# Shaping a minibinder against a GIY-YIG nuclease

The target is a GIY-YIG nuclease family protein from a Candidatus Bathyarchaeota archaeon: MMSKGVYTVILELSSGKSIRVGRLGILAFDKGFYGYTGSAMGRGGFSLEGRISRYLRRNIQKPFWHIDYLLLESRLEAVVYAESDRSFEHTVACMLSRDAKPIIGFGSSDCRYGCRSHLHYLGLDPSLAVDAVVSIYRGLNLEPRVICEERFLNRRGLR

The starting minibinder has 65 residues: QSEFEKEKEEMMKDLRVMAREIAAEKGIELSESLLSNAYEMAKFLKENTGYDLLGNFDEAAFNAQ

Computed backbone of the complex, before any changes:
Amino acid sequence: MMSKGVYTVILELSSGKSIRVGRLGILAFDKGFYGYTGSAMGRGGFSLEGRISRYLRRNIQKPFWHIDYLLLESRLEAVVYAESDRSFEHTVACMLSRDAKPIIGFGSSDCRYGCRSHLHYLGLDPSLAVDAVVSIYRGLNLEPRVICEERFLNRRGLR
Amino acid sequence: QSEFEKEKEEMMKDLRVMAREIAAEKGIELSESLLSNAYEMAKFLKENTGYDLLGNFDEAAFNAQ
Repeated sequence: MMSKGVYTVILELSSGKSIRVGRLGILAFDKGFYGYTGSAMGRGGFSLEGRISRYLRRNIQKPFWHIDYLLLESRLEAVVYAESDRSFEHTVACMLSRDAKPIIGFGSSDCRYGCRSHLHYLGLDPSLAVDAVVSIYRGLNLEPRVICEERFLNRRGLR
Repeated sequence: QSEFEKEKEEMMKDLRVMAREIAAEKGIELSESLLSNAYEMAKFLKENTGYDLLGNFDEAAFNAQ
């Protein structure tokens, strides 16, 4: 059986951009790192492995998901994830909103209780962005793991 | 777009498997119209398992093809 869990994809925008995100409209983004938090509580492409694999492939021809519009304009920095039989997407997003700017409109179908967004601005430092997310997962007693795509590291001139 | 349609159909197949599994477990009959509509399947999964996909879809992208 494929794993269930929660994940946060960390994306870099190398410059400020205005991006049309489906019917959410045109949203303005500053330069820096963004964390998108989602759940993988299903099978196949809705499993933890399936969702992460999709983000790592980066082979999006047309958007299906609201986050796809941002993926087309950004670079993948890292994926933080943890296995869980319970959904933590909302909890992680709420925790992030305490210290990181939410990008209003991404996320929950329940606006009344929502964390206002599942997409957060994490600043200009990639290490601080990753550490902020990992710290939240650990504070929730999740066992976070981090994938840094080697292709992105090479493109950043670290080799 | 051939690759777009392949990804969309794979996602629809996975949603159907998930919906049918839950329906069988709970003794619920599913309509063919529900099984042909990603939004309706996501609604069914949220209502019956708590797995909430409804805020994440660009519904227009599904219906435009």

The site is mostly loops, where the target's aromatic Phe46, Phe64 and Trp65 sit alongside charged residues such as Arg43 and Arg54. The binder meets them mainly with its first helix and a loop near its C-terminus.

Nothing here is measured: every structure and outcome is a computed prediction. Each mutant is compared with its parent, the best design so far, and substitutions always refer to the binder.

## The first helix and the C-terminal region

Problem: How does E7K with E59R rate as a modification to binding?

Solution: Very harmful, the prediction says. In the parent, Glu7 in helix 1 and Glu59 in helix 4 form salt bridges with target Arg54 and Arg23, respectively. The mutant cannot be placed reliably, plausibly because positive side chains would now face those arginines.

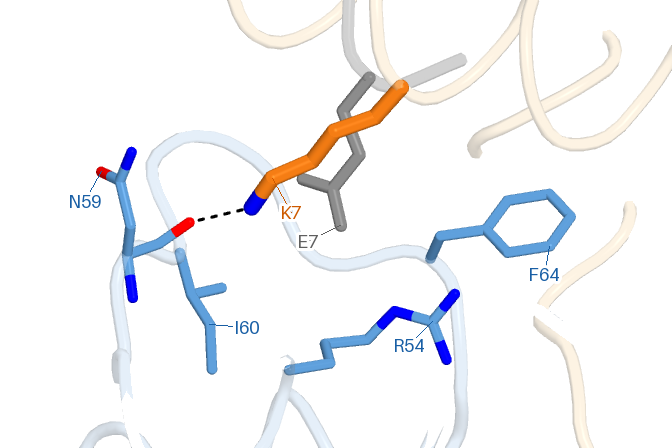
E7K near target Arg54 and Phe64, with the old side chain gray, the new one orange and target residues blue. Each close-up shows one of several predicted models, with close polar atoms joined by dashes; only those that persist from model to model count as bonds in the text.

Problem: Where does the E21R mutant land relative to the parent?

Solution: On par, as modelled. Glu21 in the binder's first helix forms a salt bridge with target Arg43, while arginine finds no lasting partner. That bridge appears dispensable.

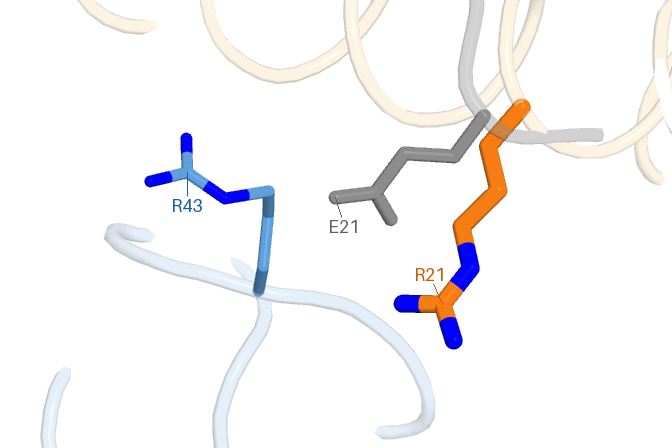
E21R beside target Arg43.

Problem: Is this binder improved by F4L, F57Y and D58G?

Solution: It appears not; predicted binding worsens sharply. The parent's Phe4 and Phe57 rest against target Phe64 and Trp65, and its Asp58 hydrogen-bonds to target Tyr69 and the Phe64 backbone. No dependable complex emerges, perhaps owing to altered packing or a looser loop.

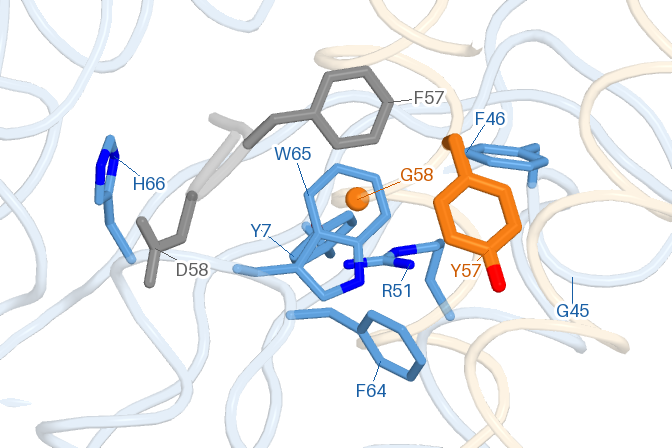
D58G and F57Y, overlaid on the parent's pose, near target Phe64, Trp65 and His66.

Problem: How do F4L, K8V and F57H rate together?

Solution: Very harmful, most likely. The parent's Phe4 and Lys8 cover target Phe64, and its Phe57 meets target Trp65. The mutant has no convincing placement, which suggests that this aromatic patch needs close packing.

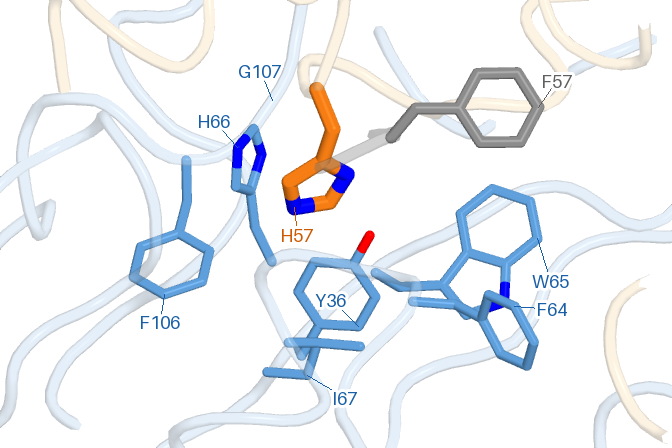
F57H, overlaid on the parent's pose, near target Phe64, Trp65 and His66.

Problem: Where does D58E with A61G land?

Solution: Below the parent, by prediction. The binder's longer Glu58 reaches the target's Arg23 backbone and packs more widely, but loses the hydrogen bonds to target Phe64 and Tyr69. Glycine removes a faint contact and may loosen the binder's fourth helix.

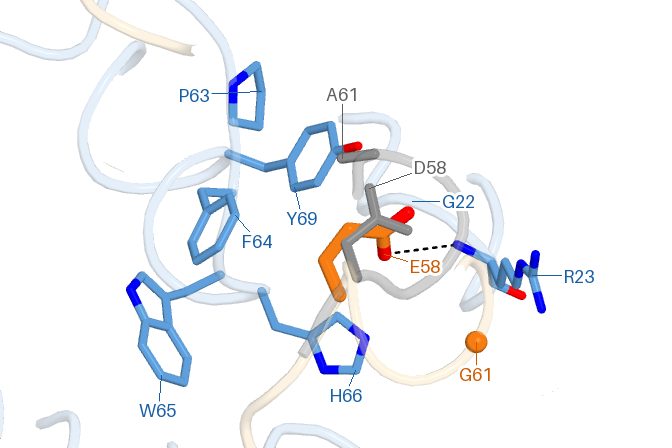
D58E and A61G near target Arg23, Phe64 and Tyr69.

Problem: Is the binder improved by F4Y?

Solution: It appears not; predicted binding hardly changes. Either ring lies against target Lys62 and Phe64, so the added hydroxyl seems merely tolerated.

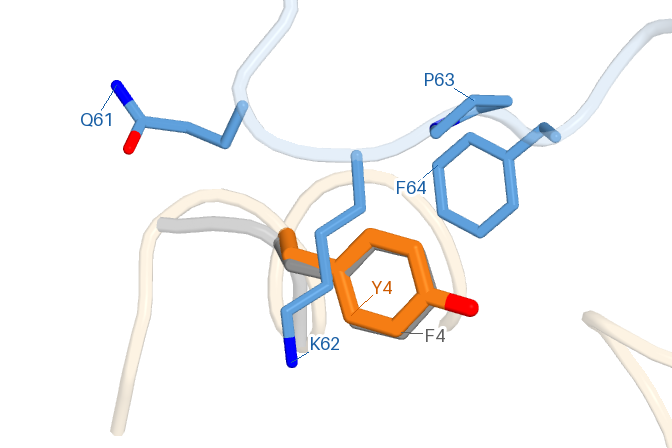
F4Y beside target Lys62 and Phe64.

Problem: How does V17I with Q65E rate?

Solution: Beneficial, most likely, and both are carried forward. In helix 1, Val17 only grazes target Arg43, whereas the larger isoleucine packs against it. That arginine also trades its salt bridge with binder Glu21 for one with Asp14. The binder's terminal Glu65 brushes target Lys62, so charge attraction may contribute too.

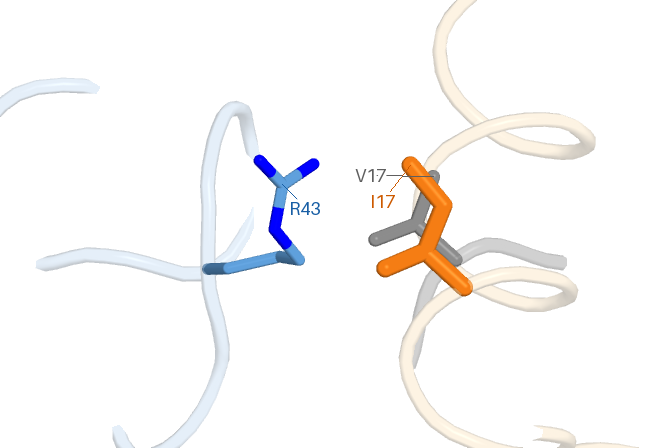
V17I beside target Arg43.

Problem: Where does S2L land relative to this new parent?

Solution: Below it, as computed. Binder Ser2 lightly touches target Gln61, and leucine does not. The binder's neighbouring Glu3 and Phe4 also lose their backbone hydrogen bonds to Gln61, so serine may help position the start of the helix.

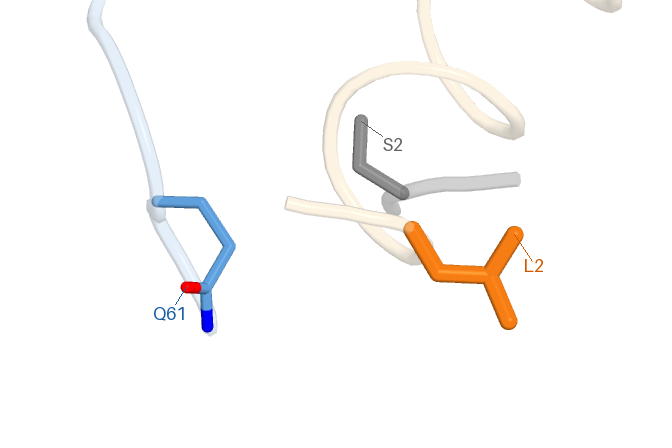
S2L near target Gln61.

## The binding loop and its neighbouring helices

Problem: Is the binder improved by L34F, K46R and N56D?

Solution: It appears so in the model, and this mutant becomes the parent. Like asparagine, the binder loop's Asp56 hydrogen-bonds to target Tyr36, but it exchanges a bond to the target's Gly107 backbone for bonds to those of His66 and Ile67. A carboxylate is well suited to backbone NH groups.

In helix 3, Arg46 keeps lysine's salt bridge to target Asp110 and adds a hydrogen bond to its backbone. Binder position 34 has no regular target contact before or after. The individual contributions cannot be separated.

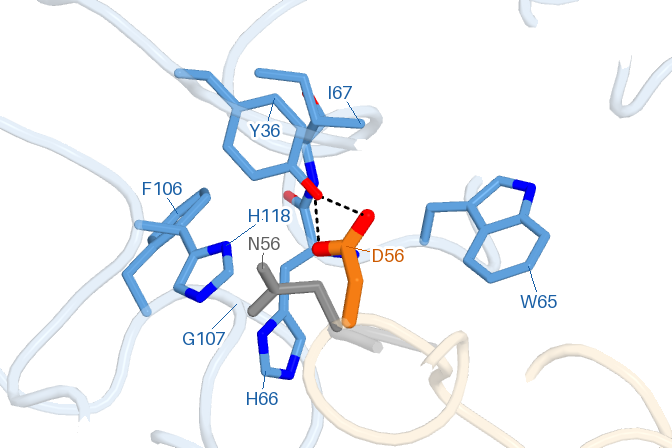
N56D among target Tyr36, Trp65, His66 and Ile67.

Problem: How does E7W with D52L rate?

Solution: Very harmful, according to the prediction. Binder Trp7 reaches target Phe64 and Trp65 but gives up the Arg54 salt bridge. In the loop, Leu52 presses against target Glu89 and Asp110, where aspartate only skims the surface. Covering those charges with a greasy side chain is probably costly.

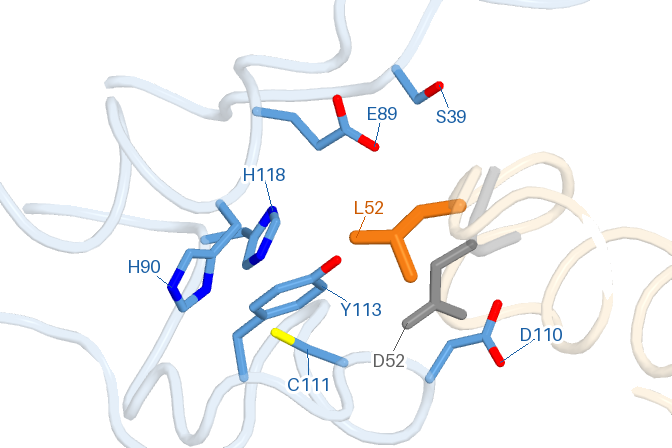
D52L near target Glu89, His90 and Asp110.

Problem: Where does the mutant with S2P, F4I and Y51W land?

Solution: Far below the parent, as modelled. Binder Pro2 loses the light touch on target Gln61, and Ile4 loses both the backbone hydrogen bond to it and the packing against target Phe64. The loop's Trp51 retains tyrosine's contacts, which hints at trouble near the N-terminus without clearing the larger ring.

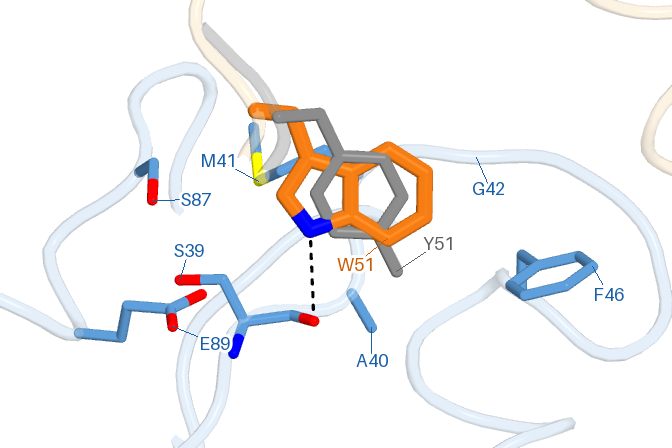
Y51W beside target Ser39, Met41 and Phe46.

Problem: Is the binder improved by E7Q and D14T?

Solution: It appears not; predicted binding worsens. Binder Gln7 reduces the salt bridge with target Arg54 to a hydrogen bond and leaves Phe64. Binder Thr14 stays against target Phe46 but loses aspartate's bond to the Gly45 backbone. Either missing carboxylate could matter.

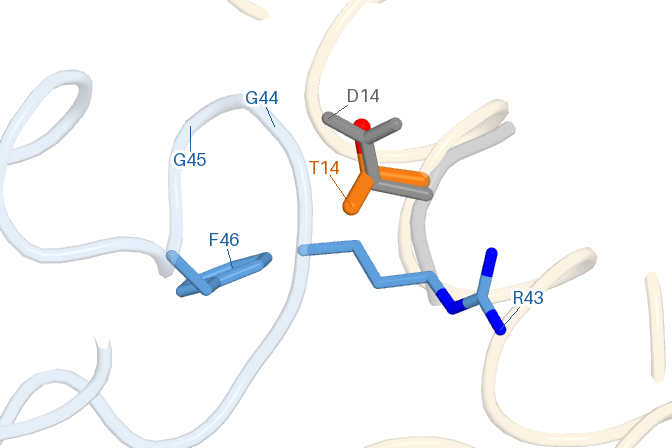
D14T near target Arg43, Gly45 and Phe46.

Problem: How does L15R with L54Y rate?

Solution: Very harmful, most likely, with no trustworthy bound arrangement. The parent's Leu15 sits against target Phe46, while its Leu54 skims target Ser109 and Asp110. A charge in the hydrophobic contact is a plausible cause, though the bulkier tyrosine may also interfere.

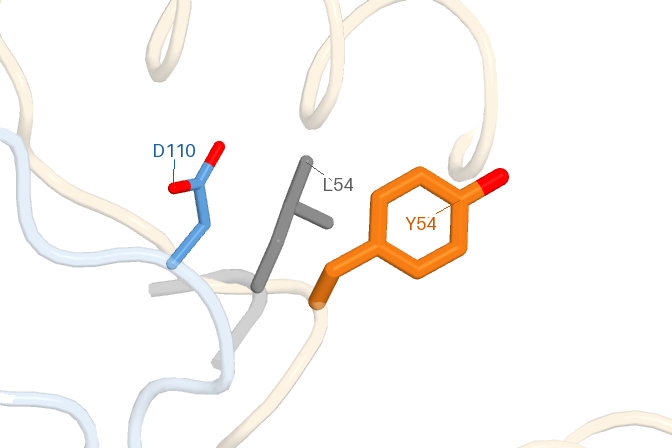
L54Y near target Asp110.

Problem: Where do F4Y, R46Q and D52E leave the design?

Solution: Far below the parent, by prediction. Binder Gln46 loses the salt bridge to target Asp110, and Glu52 turns a glancing contact into a close approach to the similarly charged target Glu89. Since F4Y alone is neutral in an earlier parent, these electrostatic changes are the likelier causes.

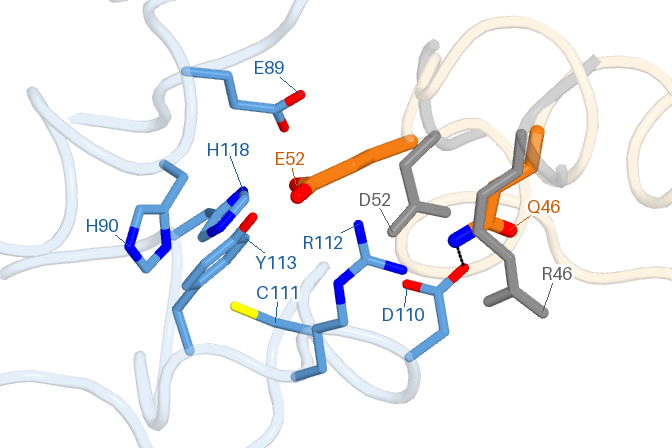
D52E and R46Q near target Glu89, Asp110 and Arg112.

Problem: Is the binder improved by E3D, Y51F and A64V?

Solution: It appears not; computed binding is much worse. Binder Phe51 keeps its packing but lacks the hydroxyl that bonds to the target's Ser39 backbone. Binder positions 3 and 64 lose backbone hydrogen bonds to target Gln61 and Lys62, and binder Gly55 unpairs from target Ser108 and Ser109. These losses may add up.

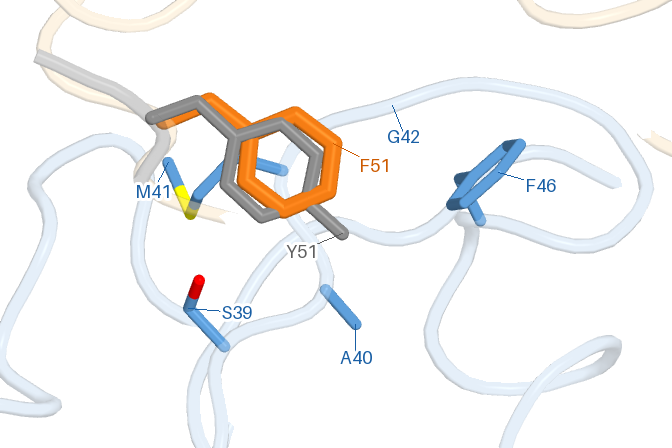
Y51F beside target Ser39, Ala40 and Phe46.

Problem: How does A42M rate as a modification to binding?

Solution: Beneficial, the model predicts, and it is kept. Ala42 in the binder's third helix has no stable target contact, whereas methionine reaches target Trp65. Its flexible, nonpolar chain probably fills space beside the ring. Binder Ala61 also gains a backbone hydrogen bond to target Lys62.

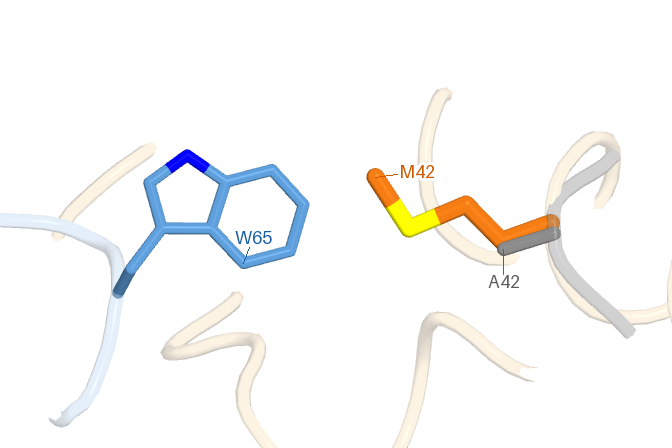
A42M beside target Trp65.

## The whole interface

The best design carries V17I, L34F, A42M, K46R, N56D and Q65E. It is predicted to be far better than the start, with a confidently modelled interface.

Its sequence is: QSEFEKEKEEMMKDLRIMAREIAAEKGIELSESFLSNAYEMMKFLRENTGYDLLGDFDEAAFNAE

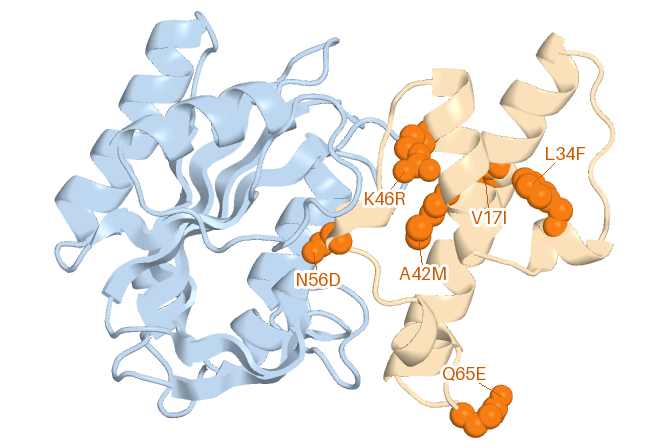
The final complex, with the target pale blue, the binder pale orange and side chains that differ from the start as orange spheres.

The predictions favor nonpolar cover for the target's aromatic residues. Binder Phe4, Met11, Phe57 and Phe62 surround target Phe64, binder Leu15, Met18 and Leu53 meet target Phe46, and a long side chain at binder position 42 reaches target Trp65.

They also favor well-matched polar partners: binder Glu7 for target Arg54, binder Arg46 for target Asp110, and binder Asp58 for target Tyr69. The binder's Asp14 and Asp56 carboxylates and Tyr51 hydroxyl engage the target's backbone. Most of these preferences are inferred from combined substitutions.

The predictions argue against leucine at binder position 2, aliphatic replacements for Phe4, a positive charge at position 15, and leucine or glutamate at position 52. Above all, they favor adding packing while leaving the central hydrogen bonds and salt bridges in place.